# Mutating a minibinder against a Gcp-like domain

An arginine stood beside a phenylalanine on one of the target's helices, placing a positive charge among the hydrophobic side chains of the binding site. The target was a Gcp-like domain-containing protein from the Patescibacteria group, possibly a single domain of it, and the binder was an 88-residue helical miniprotein.

Target sequence: MGNIILNIDASETKKVKVIISENKKVLVVKQSQDSKAESTLSLIKEALNQINIKIEDIDKIYVNQGPGSFTGLRIGLSIANTVSFLLLKKVNDEELGSIVEPIYQM

Starting binder: MSRREARRLREEFERLGSRIAIRNVIIRIKLEFLGDDSPEVRRLIRRLRREAARLARKLERVIRRLERGGEPGVEEMREYVENQKRLM

Predicted complex (target, then binder):
């Protein structure tokens, strides 16, 4: 199995997109018009289940840091940073242990 | 409110917001993704839930101070805290 990538984008207001890919090949795309933390975690779980892999099988994470929705970005970032912390997976190609933070527009 | 005080409160919100989020997401990952229900994990989850509740109250105080100071963005901060409380 190649490099499994979890991509989280909650930058748009009340929208979240979750993509799991193997290298450049998209395996699953999930979207919701609800960027709350429960909804984002559910989308990730649904995506993993659809392709029959566990969260431990993710090799690295990409998360949209913004600019965009204040609440959505923080939720997506917190999920990415926590998965990185618990499972030792890099986020946005940063060194392990780094915390990925939102990008302020102004 | 002064620019320095507002910056301090926003930095405090970021710090507390990160701490509550990490705790809530740890709880969800351990319960829903990893399926870990050992006695040790159950004790950890109870502790993390108590800590998250304390952090939510601190966050609410920071938000109220920013609101009294006329700072923008308070509504989004409240939305964030409410999302975190729903995870608890």
């Amino acid at each position: 199995m190649g490099n499994i990538i979890l991509n989280i984008d909650a930058s748009e207001t009340k929208k979240v997109k979750v993509i799991i890919s193997e290298n450049k090949k998209v395996l699953v795309v999930k979207q919701s018009q609800d960027s709350k933390a429960e909804s984002t975690l559910s989308l990730i779980k649904e995506a993993l289940n659809q392709i029959n892999i566990k969260i431990e099988d993710i090799d690295k994470i990409y998360v949209n840091q913004g600019p965009g929705s204040f609440t959505g970005l923080r939720i997506g970032l917190s999920i990415a940073n926590t998965v990185s912390f618990l499972l030792l997976k890099k986020v946005n190609d940063e060194e392990l242990g780094s915390i990925v933070e939102p990008i302020y527009q102004m | 409110m002064s620019r320095r005080e507002a910056r301090r409160l926003r930095e405090e919100f970021e710090r507390l917001g990160s701490r509550i989020a990490i705790r809530n997401v740890i709880i969800r990952i351990k319960l829903e993704f990893l399926g870990d229900d050992s006695p040790e994990v159950r004790r950890l989850i109870r502790r993390l839930r108590r800590e998250a509740a304390r952090l939510a109250r601190k966050l609410e105080r920071v938000i109220r101070r920013l609101e009294r100071g006329g700072e923008p963005g308070v509504e989004e901060m409240r939305e964030y805290v409410e999302n975190q409380k729903r995870l608890m």

All structures and all gains or losses in binding came from computation, and none was checked by experiment.

At the start, binder helix 1 ran from target F70 and R74, past I79, T82 and L86, to the patch around L41 and I55. Binder helix 3 lay against target F70 to I75 and K36 to E38. Each candidate was made by mutating the best design so far, the incumbent, and was compared with it.

## I26M

I26M, in binder helix 1, was predicted to be advantageous. Isoleucine had packed against target L86, and methionine kept that contact while reaching F85. Binder I29 also picked up target V83. The longer, flexible side chain probably covered this hydrophobic surface better, and the candidate became the incumbent.

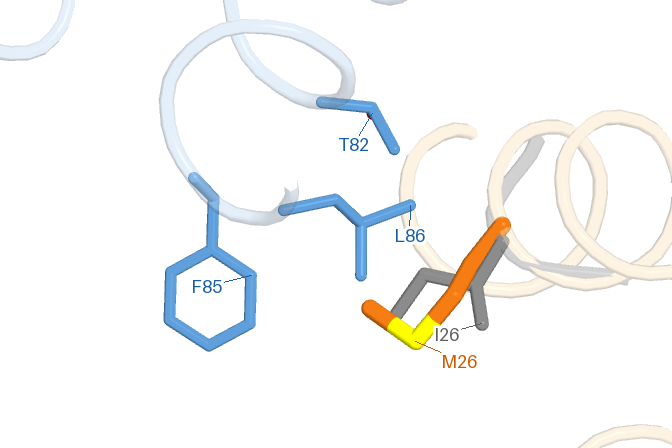
I26M near target T82, F85 and L86, with the old side chain in gray, the new one in orange and target residues in blue. Only one of the repeated predictions is pictured each time, with dashes for its possible hydrogen bonds; the text follows the consensus of the predictions, so the two can differ.

## A21G and I29L

With A21G and I29L together in helix 1, predicted binding was stronger. Position 21 only grazed the target before and after. Leucine at 29 retained target V83 and L86 and added T82, while binder V25, M26 and L34 gained packing on target S78, T82 and L86, respectively. The helix may have settled more snugly, though neither mutation could be credited alone. Both were carried forward.

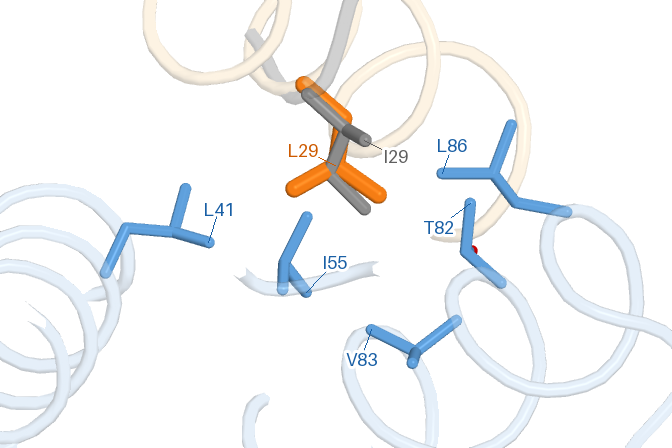
I29L among target L41, I55, T82, V83 and L86.

## G35K

G35K was predicted to be tolerated, with no appreciable change in rank. Neither glycine nor lysine made a lasting target contact from this binder loop position, so the added charge apparently had no partner. The incumbent stayed.

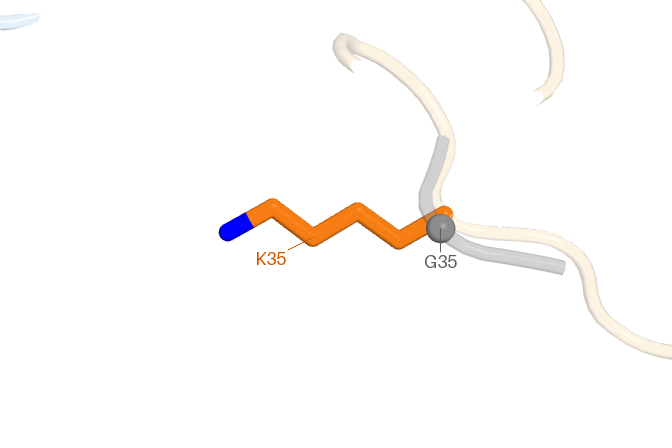
G35K, with no target residue near enough to be drawn.

## E14Q

The modelled interaction got much weaker with E14Q. In helix 1, the glutamate had formed a salt bridge with target R74, and had hydrogen-bonded to and packed against Y104. Glutamine lost these and hydrogen-bonded to target E101 instead. Since the two side chains are nearly the same size, the missing negative charge was the likely cause. E14 was kept.

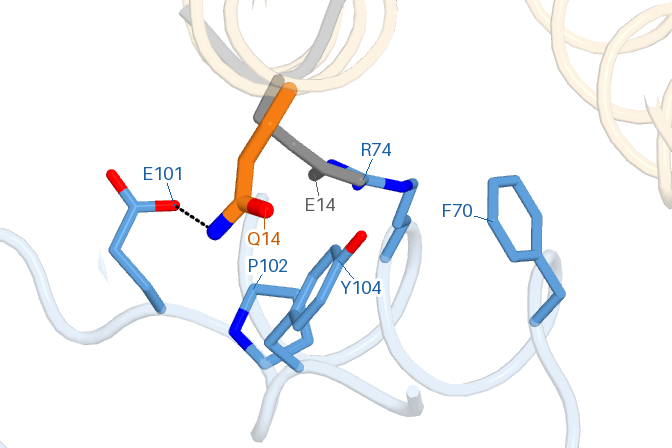
E14Q with target F70, R74, E101, P102 and Y104.

## L87Y

The L87Y candidate ranked level with the incumbent and was not adopted. Leucine in helix 3 had rested on target A37 and E38, which tyrosine only brushed. Binder Y80 gained target F70 but lost I75, and binder L34 and N83 also gave up packing. The contacts did not explain why these losses cost so little.

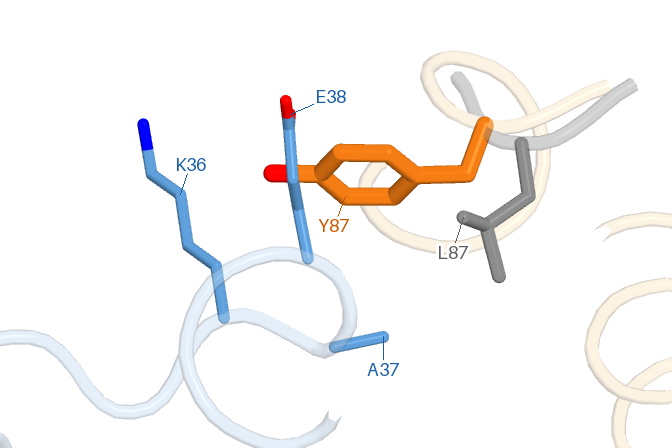
L87Y beside target K36, A37 and E38.

## L29Q and Y80E

Carrying L29Q and Y80E, the binder was predicted to bind far more weakly, and it took a different pose. L29 had packed on target T82, V83 and L86, whereas glutamine merely skimmed A37, S78 and I79. Y80 had lain against target R74 and I75 and hydrogen-bonded to S78, but glutamate found no stable contact. Making packing residues polar on both helices probably unseated the binder, although their shares could not be separated. Both mutations were discarded.

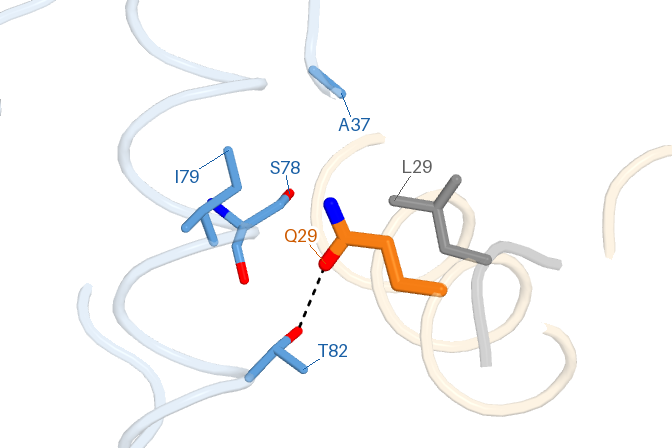
L29Q with target A37, S78, I79 and T82, the old binder superimposed on the new pose.

## L34D

L34D, in the loop after helix 1, was predicted to be severely damaging. Leucine had packed against target E56 and L86, and aspartate held on to neither. Binder L29, F33 and Y80 lost some packing too. A short, negative side chain was presumably ill suited to a spot between a leucine and another acid. L34 remained.

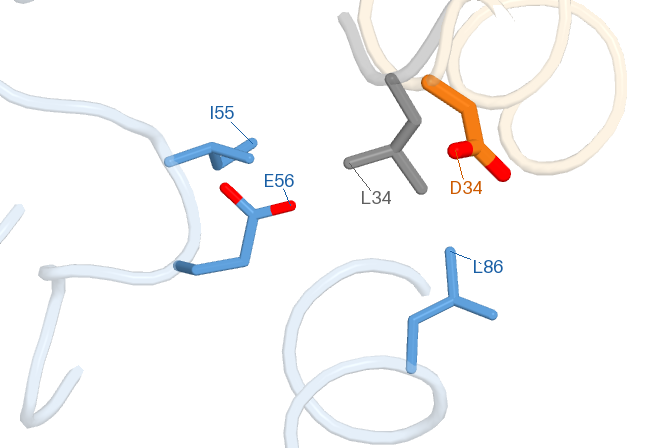
L34D near target I55, E56 and L86.

## L29A

On its own, L29A ranked far lower. Leucine's packing on target T82, V83 and L86 shrank to glancing contact with L41 and L86, and binder M26, F33 and L34 each lost a partner. A new salt bridge from binder R28 to target E38 did not compensate. Alanine was probably too small to fill the space, and leucine was retained.

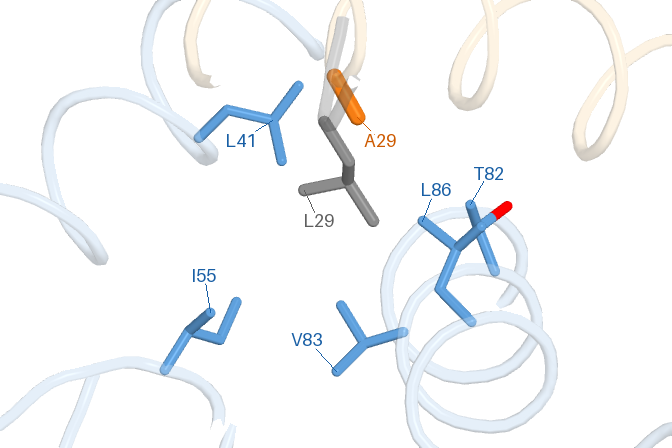
L29A among target L41, I55, T82, V83 and L86.

## M77L

Predicted binding was weaker with M77L in helix 3. Both side chains packed on target F70, but binder E14 lost its hydrogen bond to target Y104 and binder L34 lost target L86. Branched leucine may have fitted the aromatic ring less well, though the local contacts offered no clear explanation. The incumbent was unchanged.

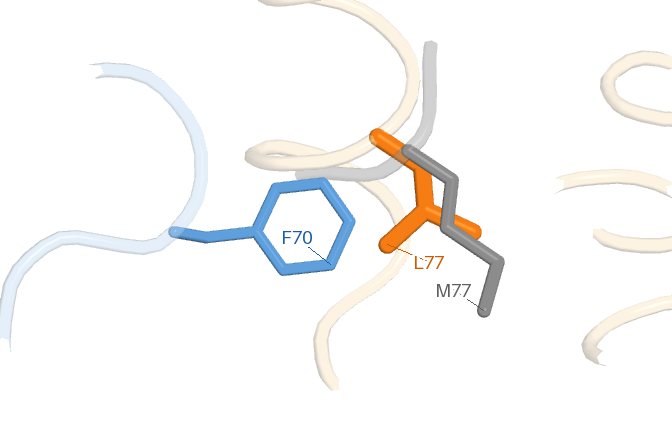
M77L against target F70.

## V25L

V25L ranked far below the incumbent and was dropped. Valine in helix 1 had nestled against target S78, I79 and T82. With leucine, the binder could not be placed reliably, so no new contacts could be read. The space may have been too tight for a longer side chain.

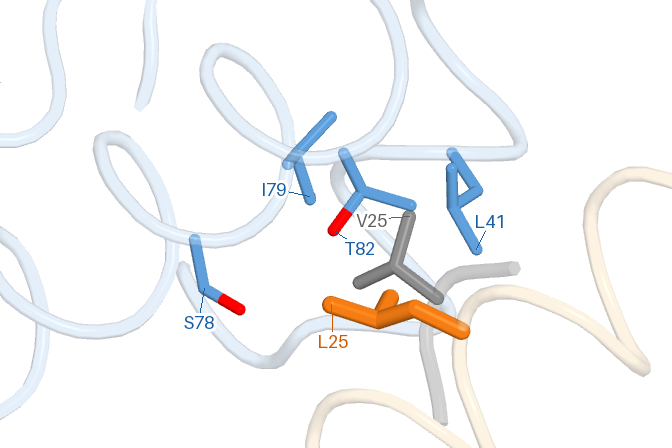
V25L with target L41, S78, I79 and T82.

## E14F

E14F was predicted to be highly damaging. Phenylalanine packed against target R74, P102 and Y104, but could form neither glutamate's salt bridge to R74 nor its hydrogen bond to Y104. As with glutamine, other contacts apparently could not replace the charge pair, so E14 stayed.

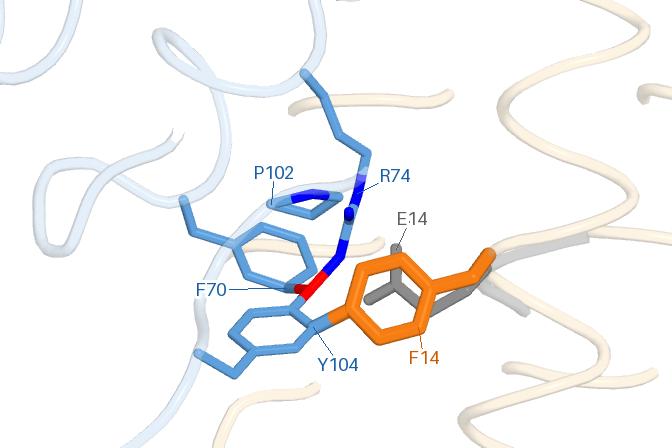
E14F with target F70, R74, P102 and Y104.

## S18M

The S18M candidate was predicted to bind more tightly. Serine in helix 1 had hardly reached target I99, while methionine packed against it and against L77 and S78. The longer nonpolar side chain likely filled hydrophobic space that had been left unused. This candidate became the incumbent.

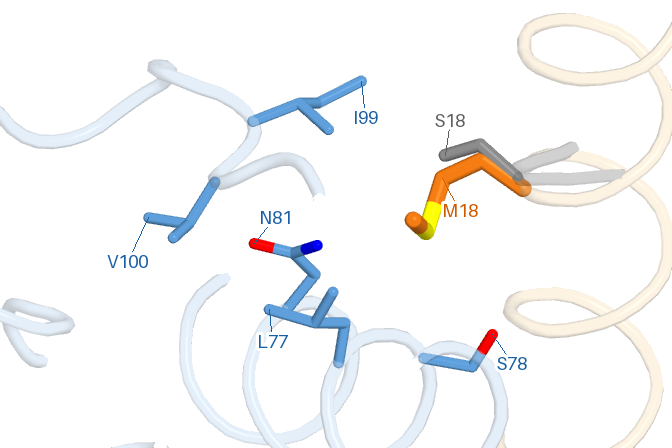
S18M with target L77, S78, N81, I99 and V100.

## Q84M

With Q84M in helix 3, the modelled interaction got stronger, and the mutation was carried forward. Glutamine had only brushed target I75, and methionine touched I75 and A37 just as lightly, which hardly explained the gain. The effect may have been indirect. Target T71 lost packing from binder Y80 but gained a backbone hydrogen bond with binder E76, plus a hydrogen bond and packing from E79. Binder R86 also no longer sat near the like charge of target K36.

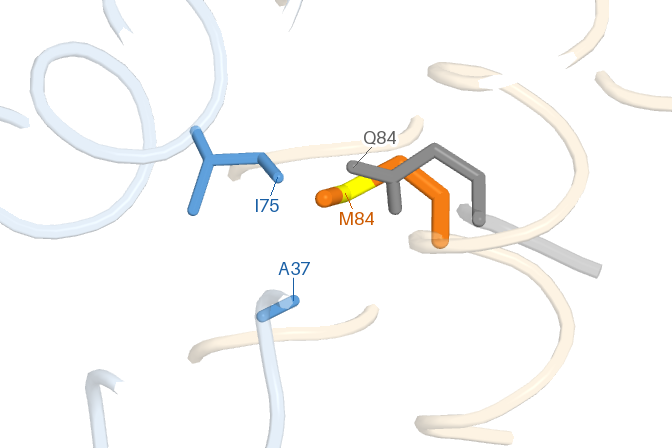
Q84M near target A37 and I75.

## F33H and E79R

Combining F33H and E79R made predicted binding much weaker. At the end of helix 1, F33 had packed among target L41, I44, K45, L48 and I55, whereas the more polar histidine only grazed E56. In helix 3, arginine gave up glutamate's hydrogen bond and packing with target T71. Binder M18, I22 and M26 lost contacts as well. Vacating the hydrophobic pocket was a plausible cause, but neither mutation was tested alone. Both were rejected.

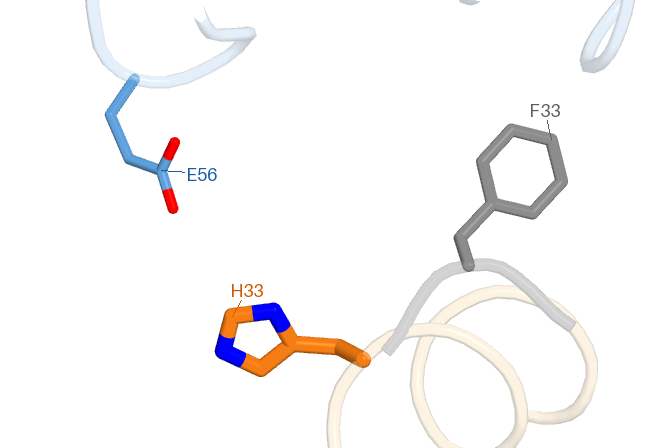
F33H near target E56, the old binder superimposed on the new pose.

## E14L and E79F

The pair E14L and E79F ranked lower and was not kept. Leucine packed on target Y104 in place of the salt bridge to R74. Phenylalanine at 79 lost the hydrogen bond to target T71 but packed on T71 and K36. The decline was milder than with E14Q or E14F, perhaps because the new packing partly offset the lost charge, though the two mutations were not separated.

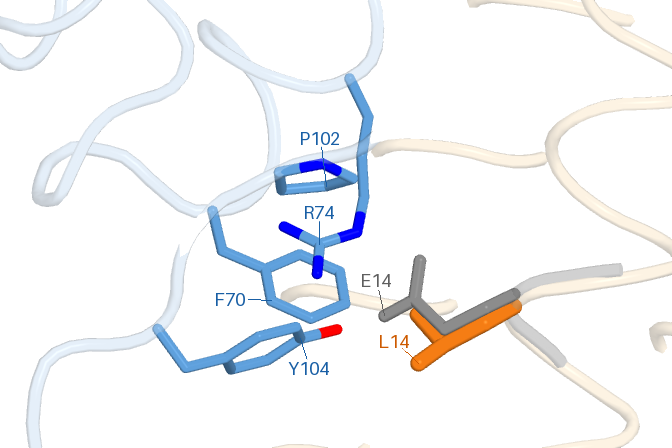
E14L with target F70, R74, P102 and Y104.

## Y80F

Y80F was predicted to be tolerated, leaving binding about the same. Phenylalanine kept the packing on target R74 and I75 without tyrosine's hydrogen bond to S78, and binder F33 lost target I44. The ring therefore seemed to matter more than the hydroxyl. The incumbent kept its tyrosine.

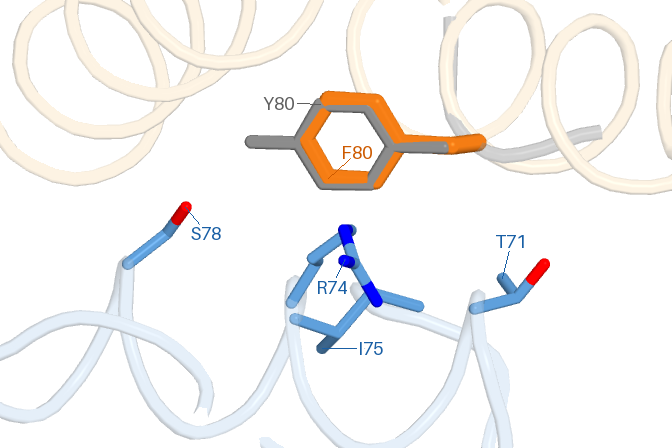
Y80F with target T71, R74, I75 and S78.

## The resulting design

The best design was the Q84M candidate, which also carried S18M, A21G, I26M and I29L. It ranked far higher than the starting binder, and its interface was predicted with confidence.

Final binder: MSRREARRLREEFERLGMRIGIRNVMIRLKLEFLGDDSPEVRRLIRRLRREAARLARKLERVIRRLERGGEPGVEEMREYVENMKRLM

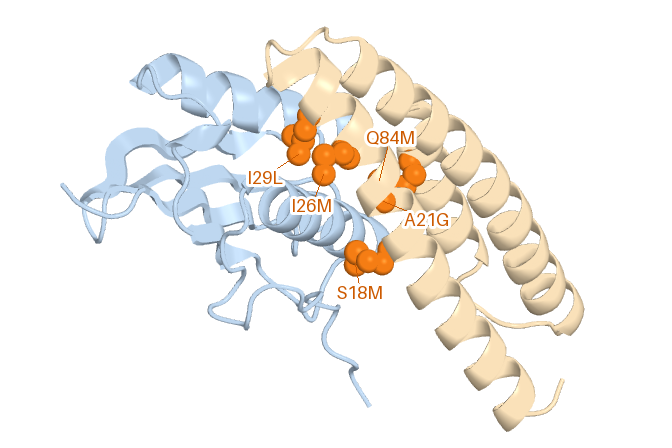
The whole final complex, with the target in pale blue, the binder in pale orange and side chains that differ from the start as orange spheres.

## What the predictions favored at this site

The predictions favored a well-fitted hydrophobic stripe along binder helix 1 and the following loop. Methionines suited position 18, toward target I99, and position 26, by target L86. Valine fitted at 25, against target S78, I79 and T82, while leucines served at 29, by target T82, V83 and L86, and at 34, by target E56 and L86. F33 filled the pocket around target L41 and I55, though its importance was inferred from a paired mutation.

The key charge appeared to be binder E14, opposite target R74, since every candidate that removed it ranked lower. On helix 3, the predictions favored methionine at 77, against target F70, and at 84, near target A37 and I75. Either tyrosine or phenylalanine served at 80, against target R74 and I75. Positions 35 and 87 each tolerated the substitution tried.

The changes to avoid, by these predictions, were neutralizing E14, lengthening V25, shrinking L29, branching the side chain at 77, and putting polar or charged side chains where the binder covered hydrophobic target surface.